The target was IcaR, the negative transcriptional regulator of the biofilm operon icaADBC, from Bacillota.

Target sequence: MKREEQALNTKKRIVVASTKLFLEKGYDHTTIQDIMDATNLSKGALYHHFKSKQQILECQTNYEQESITNYLKMMVENRKLTAKQKIENIIDHLSTNEALFQLTRDRWAEKVPFALLNTLRNTLNVLADYITEILYQGNSNKEFNCIYPKEIASTLMLLMDVWLDPIIVDCNYEEVCSKVDFIILFLKKFDAPVVSDEKGEEIKRRLRCHYV

Starting minibinder sequence: SELEDLEKKHEAKQESMKVVRAAKREIARETKGMSKKEAKAFEKKVALAAAKEIKAAIKEYAPGLYSQQTFNLIDEFANEDADLLFIYVPLHL

Predicted complex (target, then binder):
């Protein structure tokens, strides 16, 4: 138990120090020696936890995905919020997440494409199910009458996680703003109006930093 | 329950992120015009104070849900480098 906790803490120290180096020097310019120096670990000790720089970045993405999954789970179970409030809170959580911003800036998906595949599988199978449940709750509470909640949830998650992602689909800022407008219209057309026009403008402002 | 624990951890994280953001703003504002050595000393002072506030938020909002090793890592990062603390909190809390 104590040994397992120390091993997990060492793993966390490696990821935190590596993330700092990625921010300062860039992922491509960070060496294993830099990470060893920053953590005061031997090569063997570092290698015990991570076989490569790519595995460290992958671990960072996994931590973030677990955090996002837990947040969606909390939103599903919240009894004080409407379905619209839950969806807008999820959007706020994702769009103000500094760790997600850093990962996007470092173009993580290009560095660890197998982790991207796992992330997409989680998005479309696990996260979409939480969104589906929120839409069912909205129907049950008569907030709206969405007749395809599962399909809308999956499509919304695909649009947000793939179509809006500039790493995956090249577009300029003007084009991404058009995509946000389309997603809001799409939701309205299917009687699942869970994103306000005001929230759409907030999303556009938050996305701007990716298009400098 | 598991869900109650997640809610408590989320609340502790949100309060801790308020501390992190305030600390970052203070450092950015107050280190303008300082030498590199002076700025680093100020950053450490702010990080140590932030670590105390973060640990207090964890104890208040998520009592018993984080190990002593978590508190130790918060102190270690704050003492070593403010940026390490500011990366650790959003990533692991």
């Amino acid at each position: 138990m104590k040994r397992e906790e120390q091993a997990l803490n060492t793993k966390k120290r490696i990821v935190v120090a590596s993330t700092k180096l990625f921010l300062e020097k860039g992922y491509d310019h960070t060496t294993i020696q830099d990470i060893m120096d920053a953590t005061n670990l031997s090569k063997g000790a570092l290698y015990h936890h991570f076989k490569s720089k790519q595995q460290i970045l992958e671990c960072q993405t996994n931590y973030e995905q677990e955090s996002i999954t837990n947040y969606l789970k909390m939103m599903v179970e919240n009894r004080k919020l409407t379905a619209k409030q839950k969806i807008e809170n999820i959007i706020d959580h994702l769009s103000t997440n500094e760790a997600l911003f850093q990962l996007t800036r470092d173009r993580w998906a290009e560095k660890v494409p197998f982790a991207l595949l796992n992330t997409l599988r989680n998005t479309l199978n696990v996260l979409a199910d939480y969104i589906t449940e929120i839409l069912y709750q909205g129907n049950s509470n008569k907030e709206f009458n969405c007749i395809y909640p599962k399909e809308i949830a999956s499509t919304l998650m695909l649009l947000m996680d793939v179509w809006l992602d500039p790493i995956i689909v090249d577009c300029n800022y003007e084009e991404v703003c058009s995509k946000v407008d389309f997603i809001i219209l799409f939701l309205k057309k299917f009687d699942a109006p869970v994103v306000s026009d005001e929230k759409g403008e907030e999303i556009k402002r938050r996305l701007r930093c990716h298009y400098v | 329950s598991e869900l109650e624990d997640l809610e408590k951890k989320h609340e502790a994280k949100q309060e801790s992120m308020k501390v992190v953001r305030a600390a970052k703003r203070e450092i950015a504002r107050e280190t303008k015009g300082m030498s590199k050595k002076e700025a680093k000393a100020f950053e450490k002072k702010v990080a140590l104070a932030a670590a105390k506030e973060i640990k207090a938020a964890i104890k208040e909002y998520a009592p018993g849900l984080y190990s002593q090793q978590t508190f130790n890592l918060i102190d270690e990062f704050a003492n070593e480098d403010a940026d390490l603390l500011f990366i650790y909190v959003p990533l692991h809390l």

All structures and binding effects described here were computed, not measured.

The first candidate carried L6N, in the binder's first helix, where the leucine lay against target N70. Predicted binding was much weaker. The candidate could not be placed reliably on the target, so no new contacts could be read. Asparagine is close to leucine in size but polar, which suggests that this position needed a nonpolar surface even beside a polar target residue.

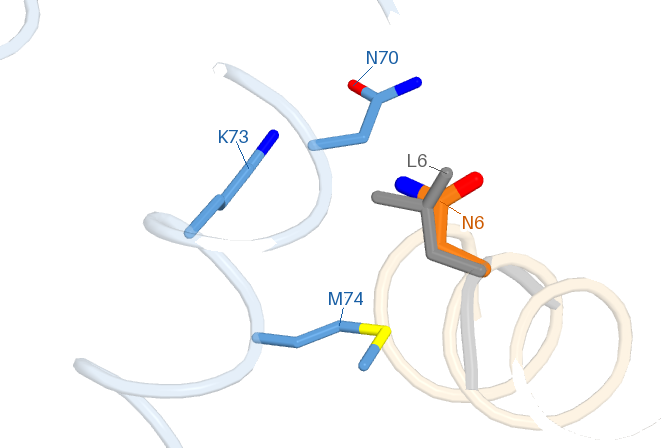
L6N overlaid on the earlier design's pose near target N70, K73 and M74, with the old side chain gray, the new one orange and target residues blue. Throughout, dashed lines are the polar contacts of just the one model drawn; only those that persist from model to model count as bonds in the text.

The starting design remained the current lead and received L84D. This leucine, in the binder's fourth helix, rested on target V16 and K20. The substitution made predicted binding far weaker and left the binding pose uncertain. An aspartate might in principle pair with K20, but it would also put a charge against V16 and remove a hydrophobic contact, probably the greater cost.

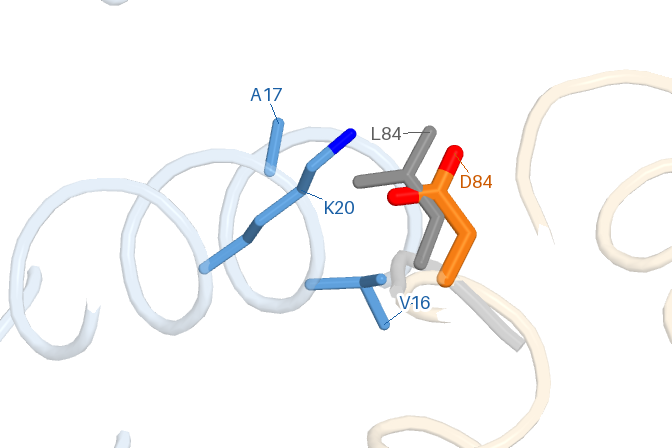
L84D with target V16, A17 and K20.

In the binder's third helix, L73W replaced a leucine that touched target N9 and R13. The candidate was predicted to bind more weakly. Tryptophan reached the same residues, and binder E80 gained a salt bridge to R13, but binder Q69 lost its hydrogen bond to N9 and binder F77 lost contact with R13. The large ring seemed to unsettle its neighbors.

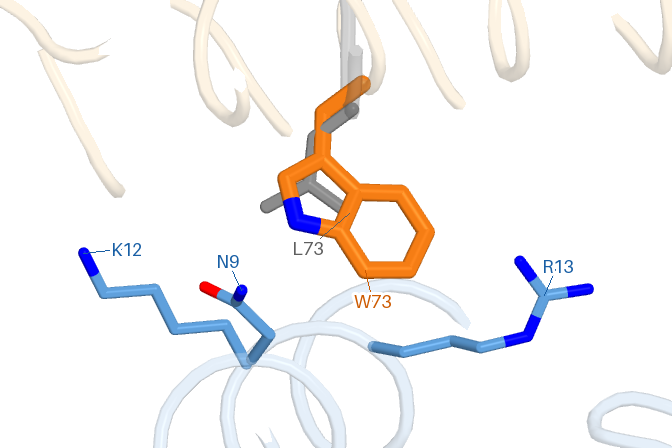
L73W with target N9, K12 and R13.

L3N changed a leucine near the start of the first helix that leaned on target E77. Predicted binding fell to a much weaker level, and no dependable pose emerged. Asparagine may have been too short and polar to cover the same surface, and it is also a poorer helix former than leucine.

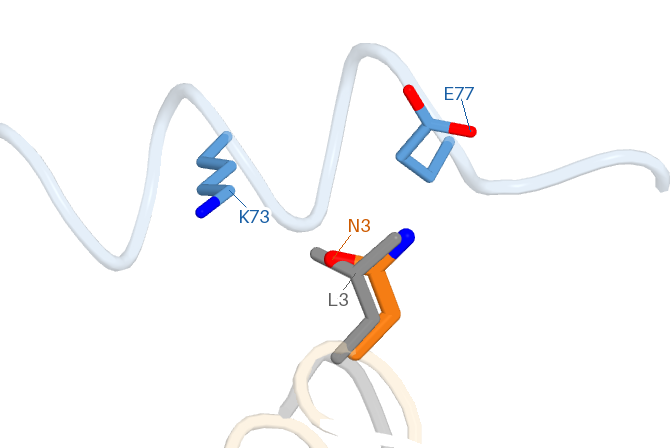
L3N overlaid on the earlier design's pose, with target K73 and E77.

Next came E80F, at a third-helix glutamate that only grazed target A38. This candidate showed far weaker predicted binding, and its position on the target was unresolved. So faint an original contact did not explain the loss, although a bulky hydrophobic ring may have been hard to accommodate at the edge of the interface.

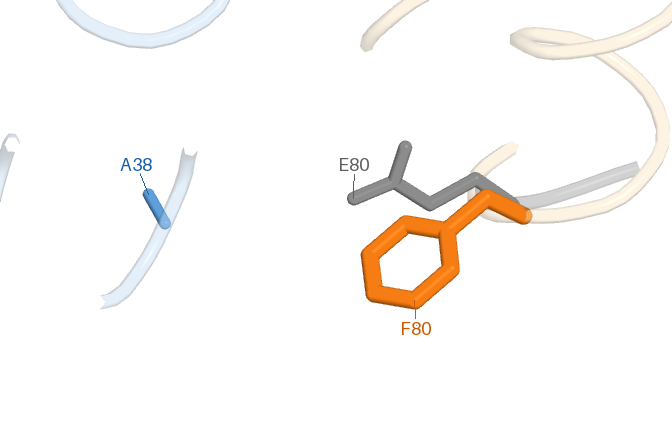
E80F overlaid on the earlier design's pose, with target A38.

D81W altered the loop between the binder's third and fourth helices, where the aspartate lay against target K20 and formed a salt bridge with it. Much weaker predicted binding followed. The tryptophan met target R13, A38, T39 and N40 instead, and binder D83 took over the bridge to K20. Binder L84 and L91 gained contacts with target A17 and T19, respectively, while binder L73 left R13 and binder I87 left target L23. The new contacts apparently did not make up for the disturbed fit.

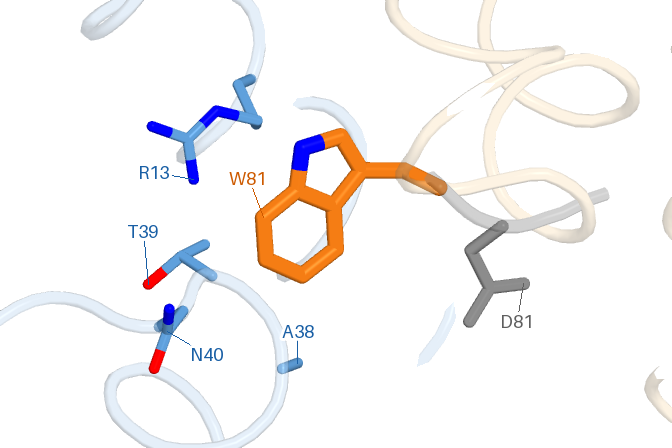
D81W with target R13, A38, T39 and N40, the old binder overlaid on the new pose.

E7I, again made in the starting design, replaced a first-helix glutamate that sat against target M74. Predicted binding became stronger, and this candidate became the current lead. Isoleucine kept the M74 contact, while binder D81 no longer lay against target K20 but retained its salt bridge. The likely benefit was a better chemical match, since methionine's nonpolar side chain suits a hydrocarbon neighbor more than a carboxylate.

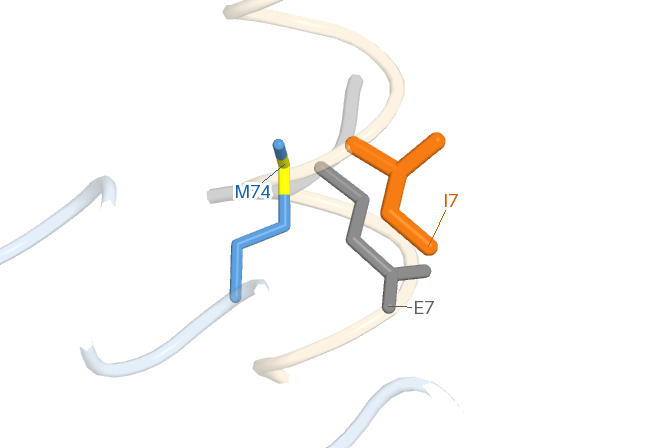
E7I with target M74.

On this new lead, F77Y added a hydroxyl to a third-helix phenylalanine that contacted target R13 and V16. Predicted binding was essentially unchanged, and the substitution was not kept. Tyrosine held on to V16 but not R13. Elsewhere, binder L6 reached target M74 and binder M17 reached target E98. Either aromatic ring seemed adequate for covering V16.

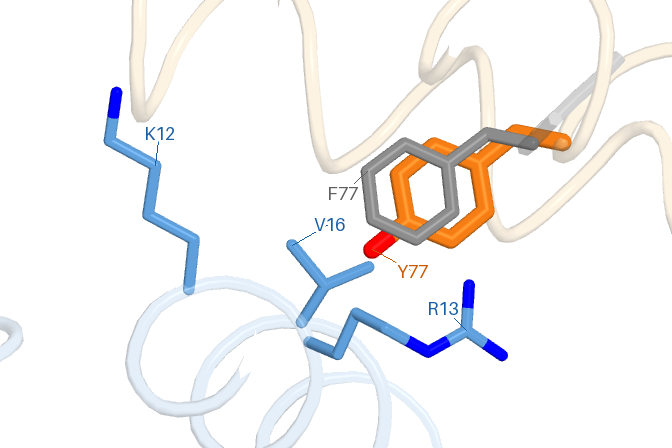
F77Y with target K12, R13 and V16.

D81W was then tried alongside the retained E7I, where the loop aspartate's link to the target was its salt bridge with K20. The result was far weaker predicted binding. Tryptophan lay against target R13, T39 and N40, binder D83 again picked up K20, and binder L84 and L91 gained target A17 and V16, respectively. The same outcome in both backgrounds suggested that the loop was better served by a small acidic residue than by a large ring, even when another aspartate supplied the bridge.

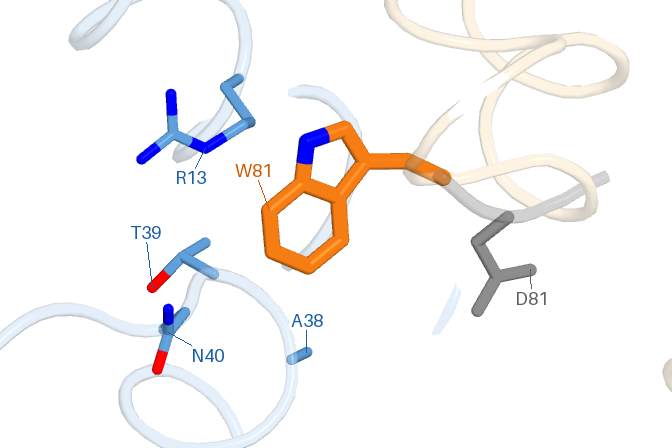
D81W in the E7I background with target R13, A38, T39 and N40, the old binder overlaid on the new pose.

Q69E placed a charge in the third helix, at a glutamine that in the current lead only brushed target E5 and N9. The candidate had stronger predicted binding and took over as the current lead, now carrying E7I/Q69E. The glutamate settled against N9, and binder L6 gained a contact with target M74. Its negative charge may have suited a target helix bearing K12 and R13, but no new salt bridge appeared, so this explanation remained tentative.

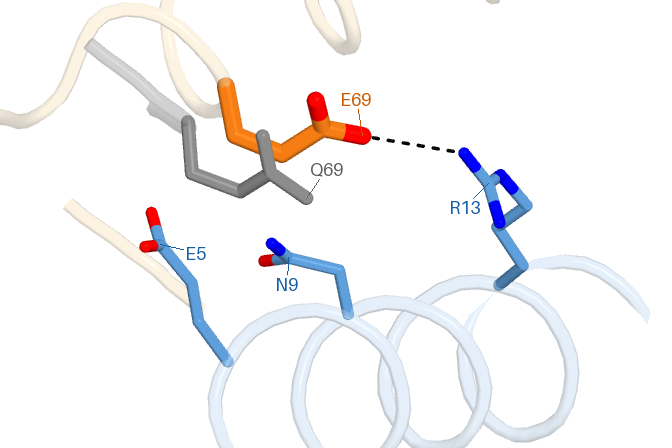
Q69E with target E5, N9 and R13.

E2R reversed the charge of a first-helix glutamate that formed a salt bridge with target K73. Predicted binding was weaker, and the current lead stayed in place. Arginine found no lasting contact with the target. The simplest reading was that an attractive pair had been exchanged for two positive charges that tended to stay apart.

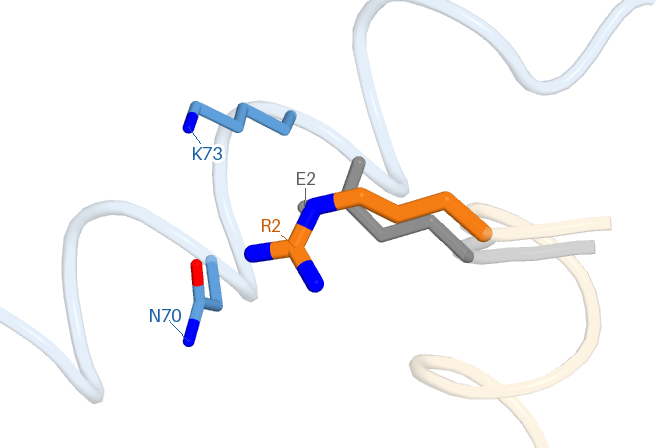
E2R with target N70 and K73.

L3H returned to binder position 3, whose leucine by now touched both target M74 and E77. Predicted binding held about level, so leucine was retained. Histidine preserved both contacts and added a hydrogen bond to E77. Set beside L3N, this suggested that polarity was acceptable here if the side chain was large enough to cover the surface, although the two substitutions were made in different leads.

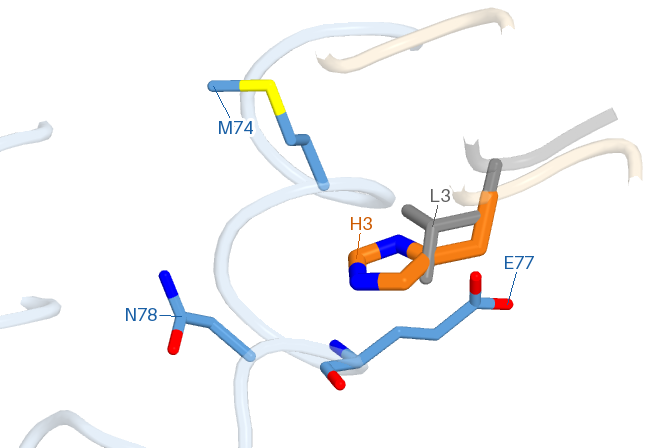
L3H with target M74, E77 and N78.

With L84I, the fourth-helix leucine on target V16 and K20 was exchanged for its isomer. This gave weaker predicted binding. Isoleucine touched the same residues, but binder F77 lost V16, and binder K40 came close to the like-charged target K20. Isoleucine branches nearer the backbone, which may have shifted the local fit. Together with L84D, the result implied that this position depended on leucine's shape as well as its hydrophobicity.

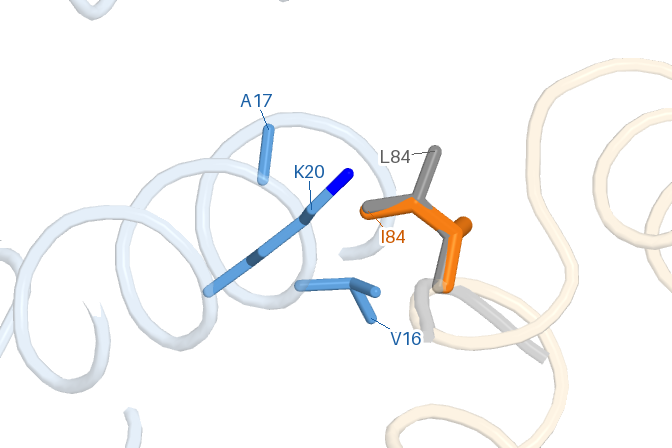
L84I with target V16, A17 and K20.

Farther along the fourth helix, P90D replaced a proline that rested on target L100. There was no appreciable change in predicted binding, and the candidate was set aside. Aspartate made only glancing contact with target N97 and E98, and binder K13 lost its hydrogen bond to target S67. Neither that bond nor the L100 contact appeared essential.

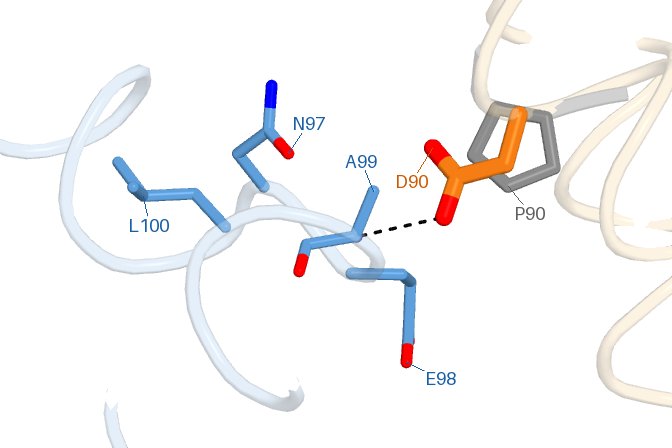
P90D with target N97, E98, A99 and L100.

H92F changed a histidine near the binder's C terminus that lay against target K12 and Y63. Predicted binding stayed about the same, and the current lead was kept. Phenylalanine maintained those contacts and extended to target V15 and V16. The contacts alone did not explain why this broader hydrophobic coverage brought no gain.

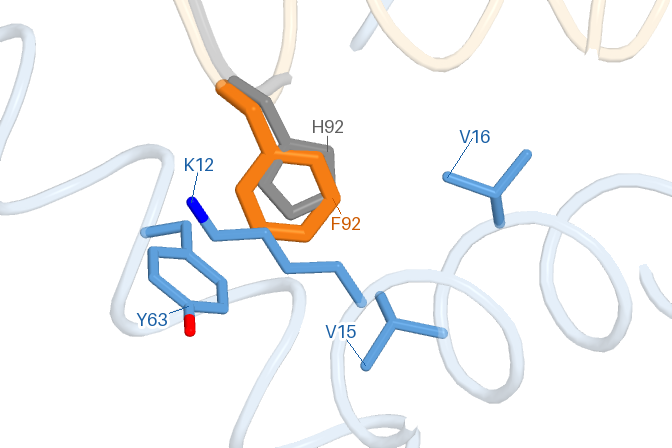
H92F with target K12, V15, V16 and Y63.

The same exchange in the first helix, H10F, involved a histidine that touched target Y71 and M74. This candidate roughly matched the current lead in predicted binding and did not displace it. Phenylalanine contacted the same residues, and binder P90 gained a contact with target E98. A flat ring seemed to serve here with or without histidine's polar nitrogens.

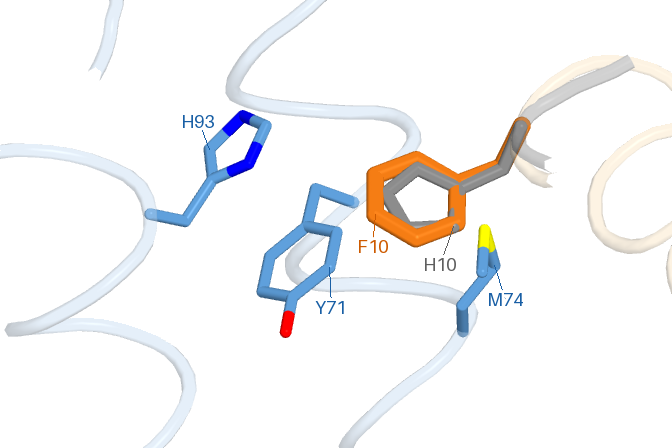
H10F with target Y71, M74 and H93.

H10I put a branched aliphatic side chain in place of that same histidine, beside target Y71 and M74. Predicted binding was much weaker. Isoleucine touched N70 and M74 but no longer Y71, and binder L3 and L6 both lost M74. A salt bridge gained between binder K24 and target E98 did not compensate. Since phenylalanine had been tolerated, the position probably needed a ring that could reach Y71 and leave its neighbors seated around M74.

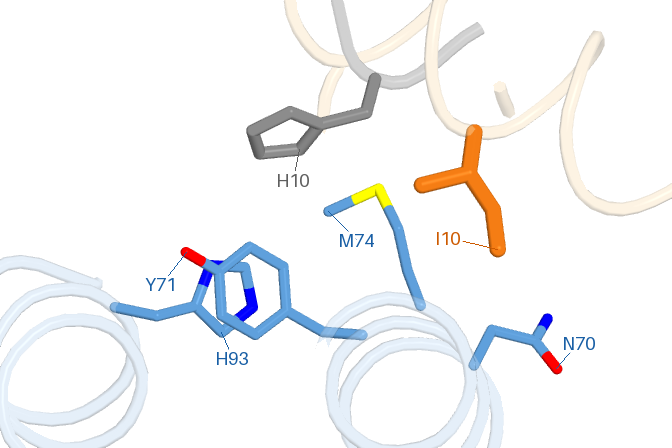
H10I with target N70, Y71, M74 and H93.

I87V shortened a fourth-helix isoleucine that spanned target V16, T19, K20 and L23. The effect on predicted binding was negligible, and isoleucine was kept. Valine lost L23 but held the rest, while binder L84 gained target A17. A smaller hydrophobic residue was apparently enough to cover the core of this patch.

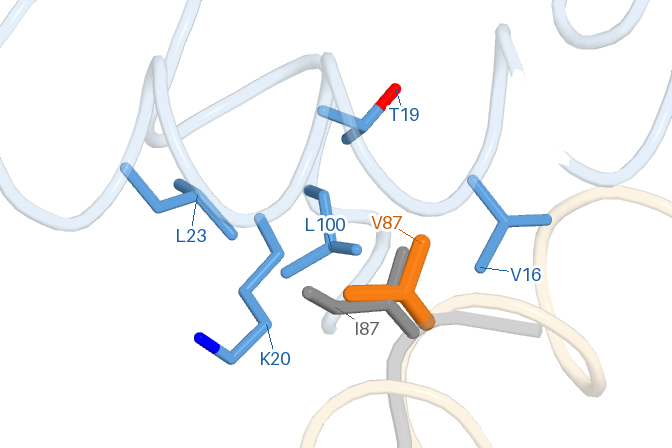
I87V with target V16, T19, K20, L23 and L100.

The best design overall carried E7I/Q69E. Its predicted binding was much stronger than that of the starting design, and its interface was modelled with confidence.

Final sequence: SELEDLIKKHEAKQESMKVVRAAKREIARETKGMSKKEAKAFEKKVALAAAKEIKAAIKEYAPGLYSQETFNLIDEFANEDADLLFIYVPLHL

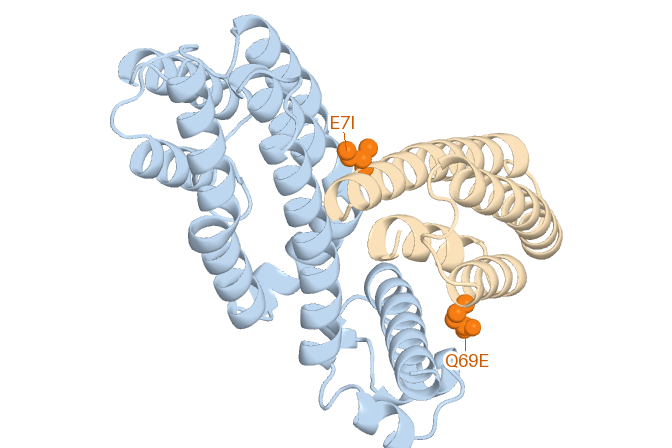
The whole final complex, with the target pale blue, the binder pale orange and the side chains that differ from the start shown as orange spheres.

Taken together, the predictions favored a binder that covered two patches of IcaR. Around target N70, Y71, M74 and E77, they favored leucine at binder position 6, the hydrophobic isoleucine at 7, leucine or histidine at 3, and an aromatic ring at 10. Along the target helix from N9 to L23, they favored leucine at binder positions 73 and 84, phenylalanine or tyrosine at 77, and isoleucine or valine at 87. Acidic binder residues bordered these patches, with E2 paired to target K73, D81 paired to target K20, and E69 resting on target N9. Binder E76 also bridged to target R13 but was never varied, while positions 90 and 92 tolerated the substitutions tried.

The changes to avoid, by the same predictions, were short polar residues at binder positions 3, 6 and 84, isoleucine at 10 or 84, large aromatics at 73, 80 and 81, and a positive charge facing target K73. Extra contacts alone did not make predicted binding stronger. What the predictions favored was a side chain that matched the local chemistry and left its neighbors' fit intact.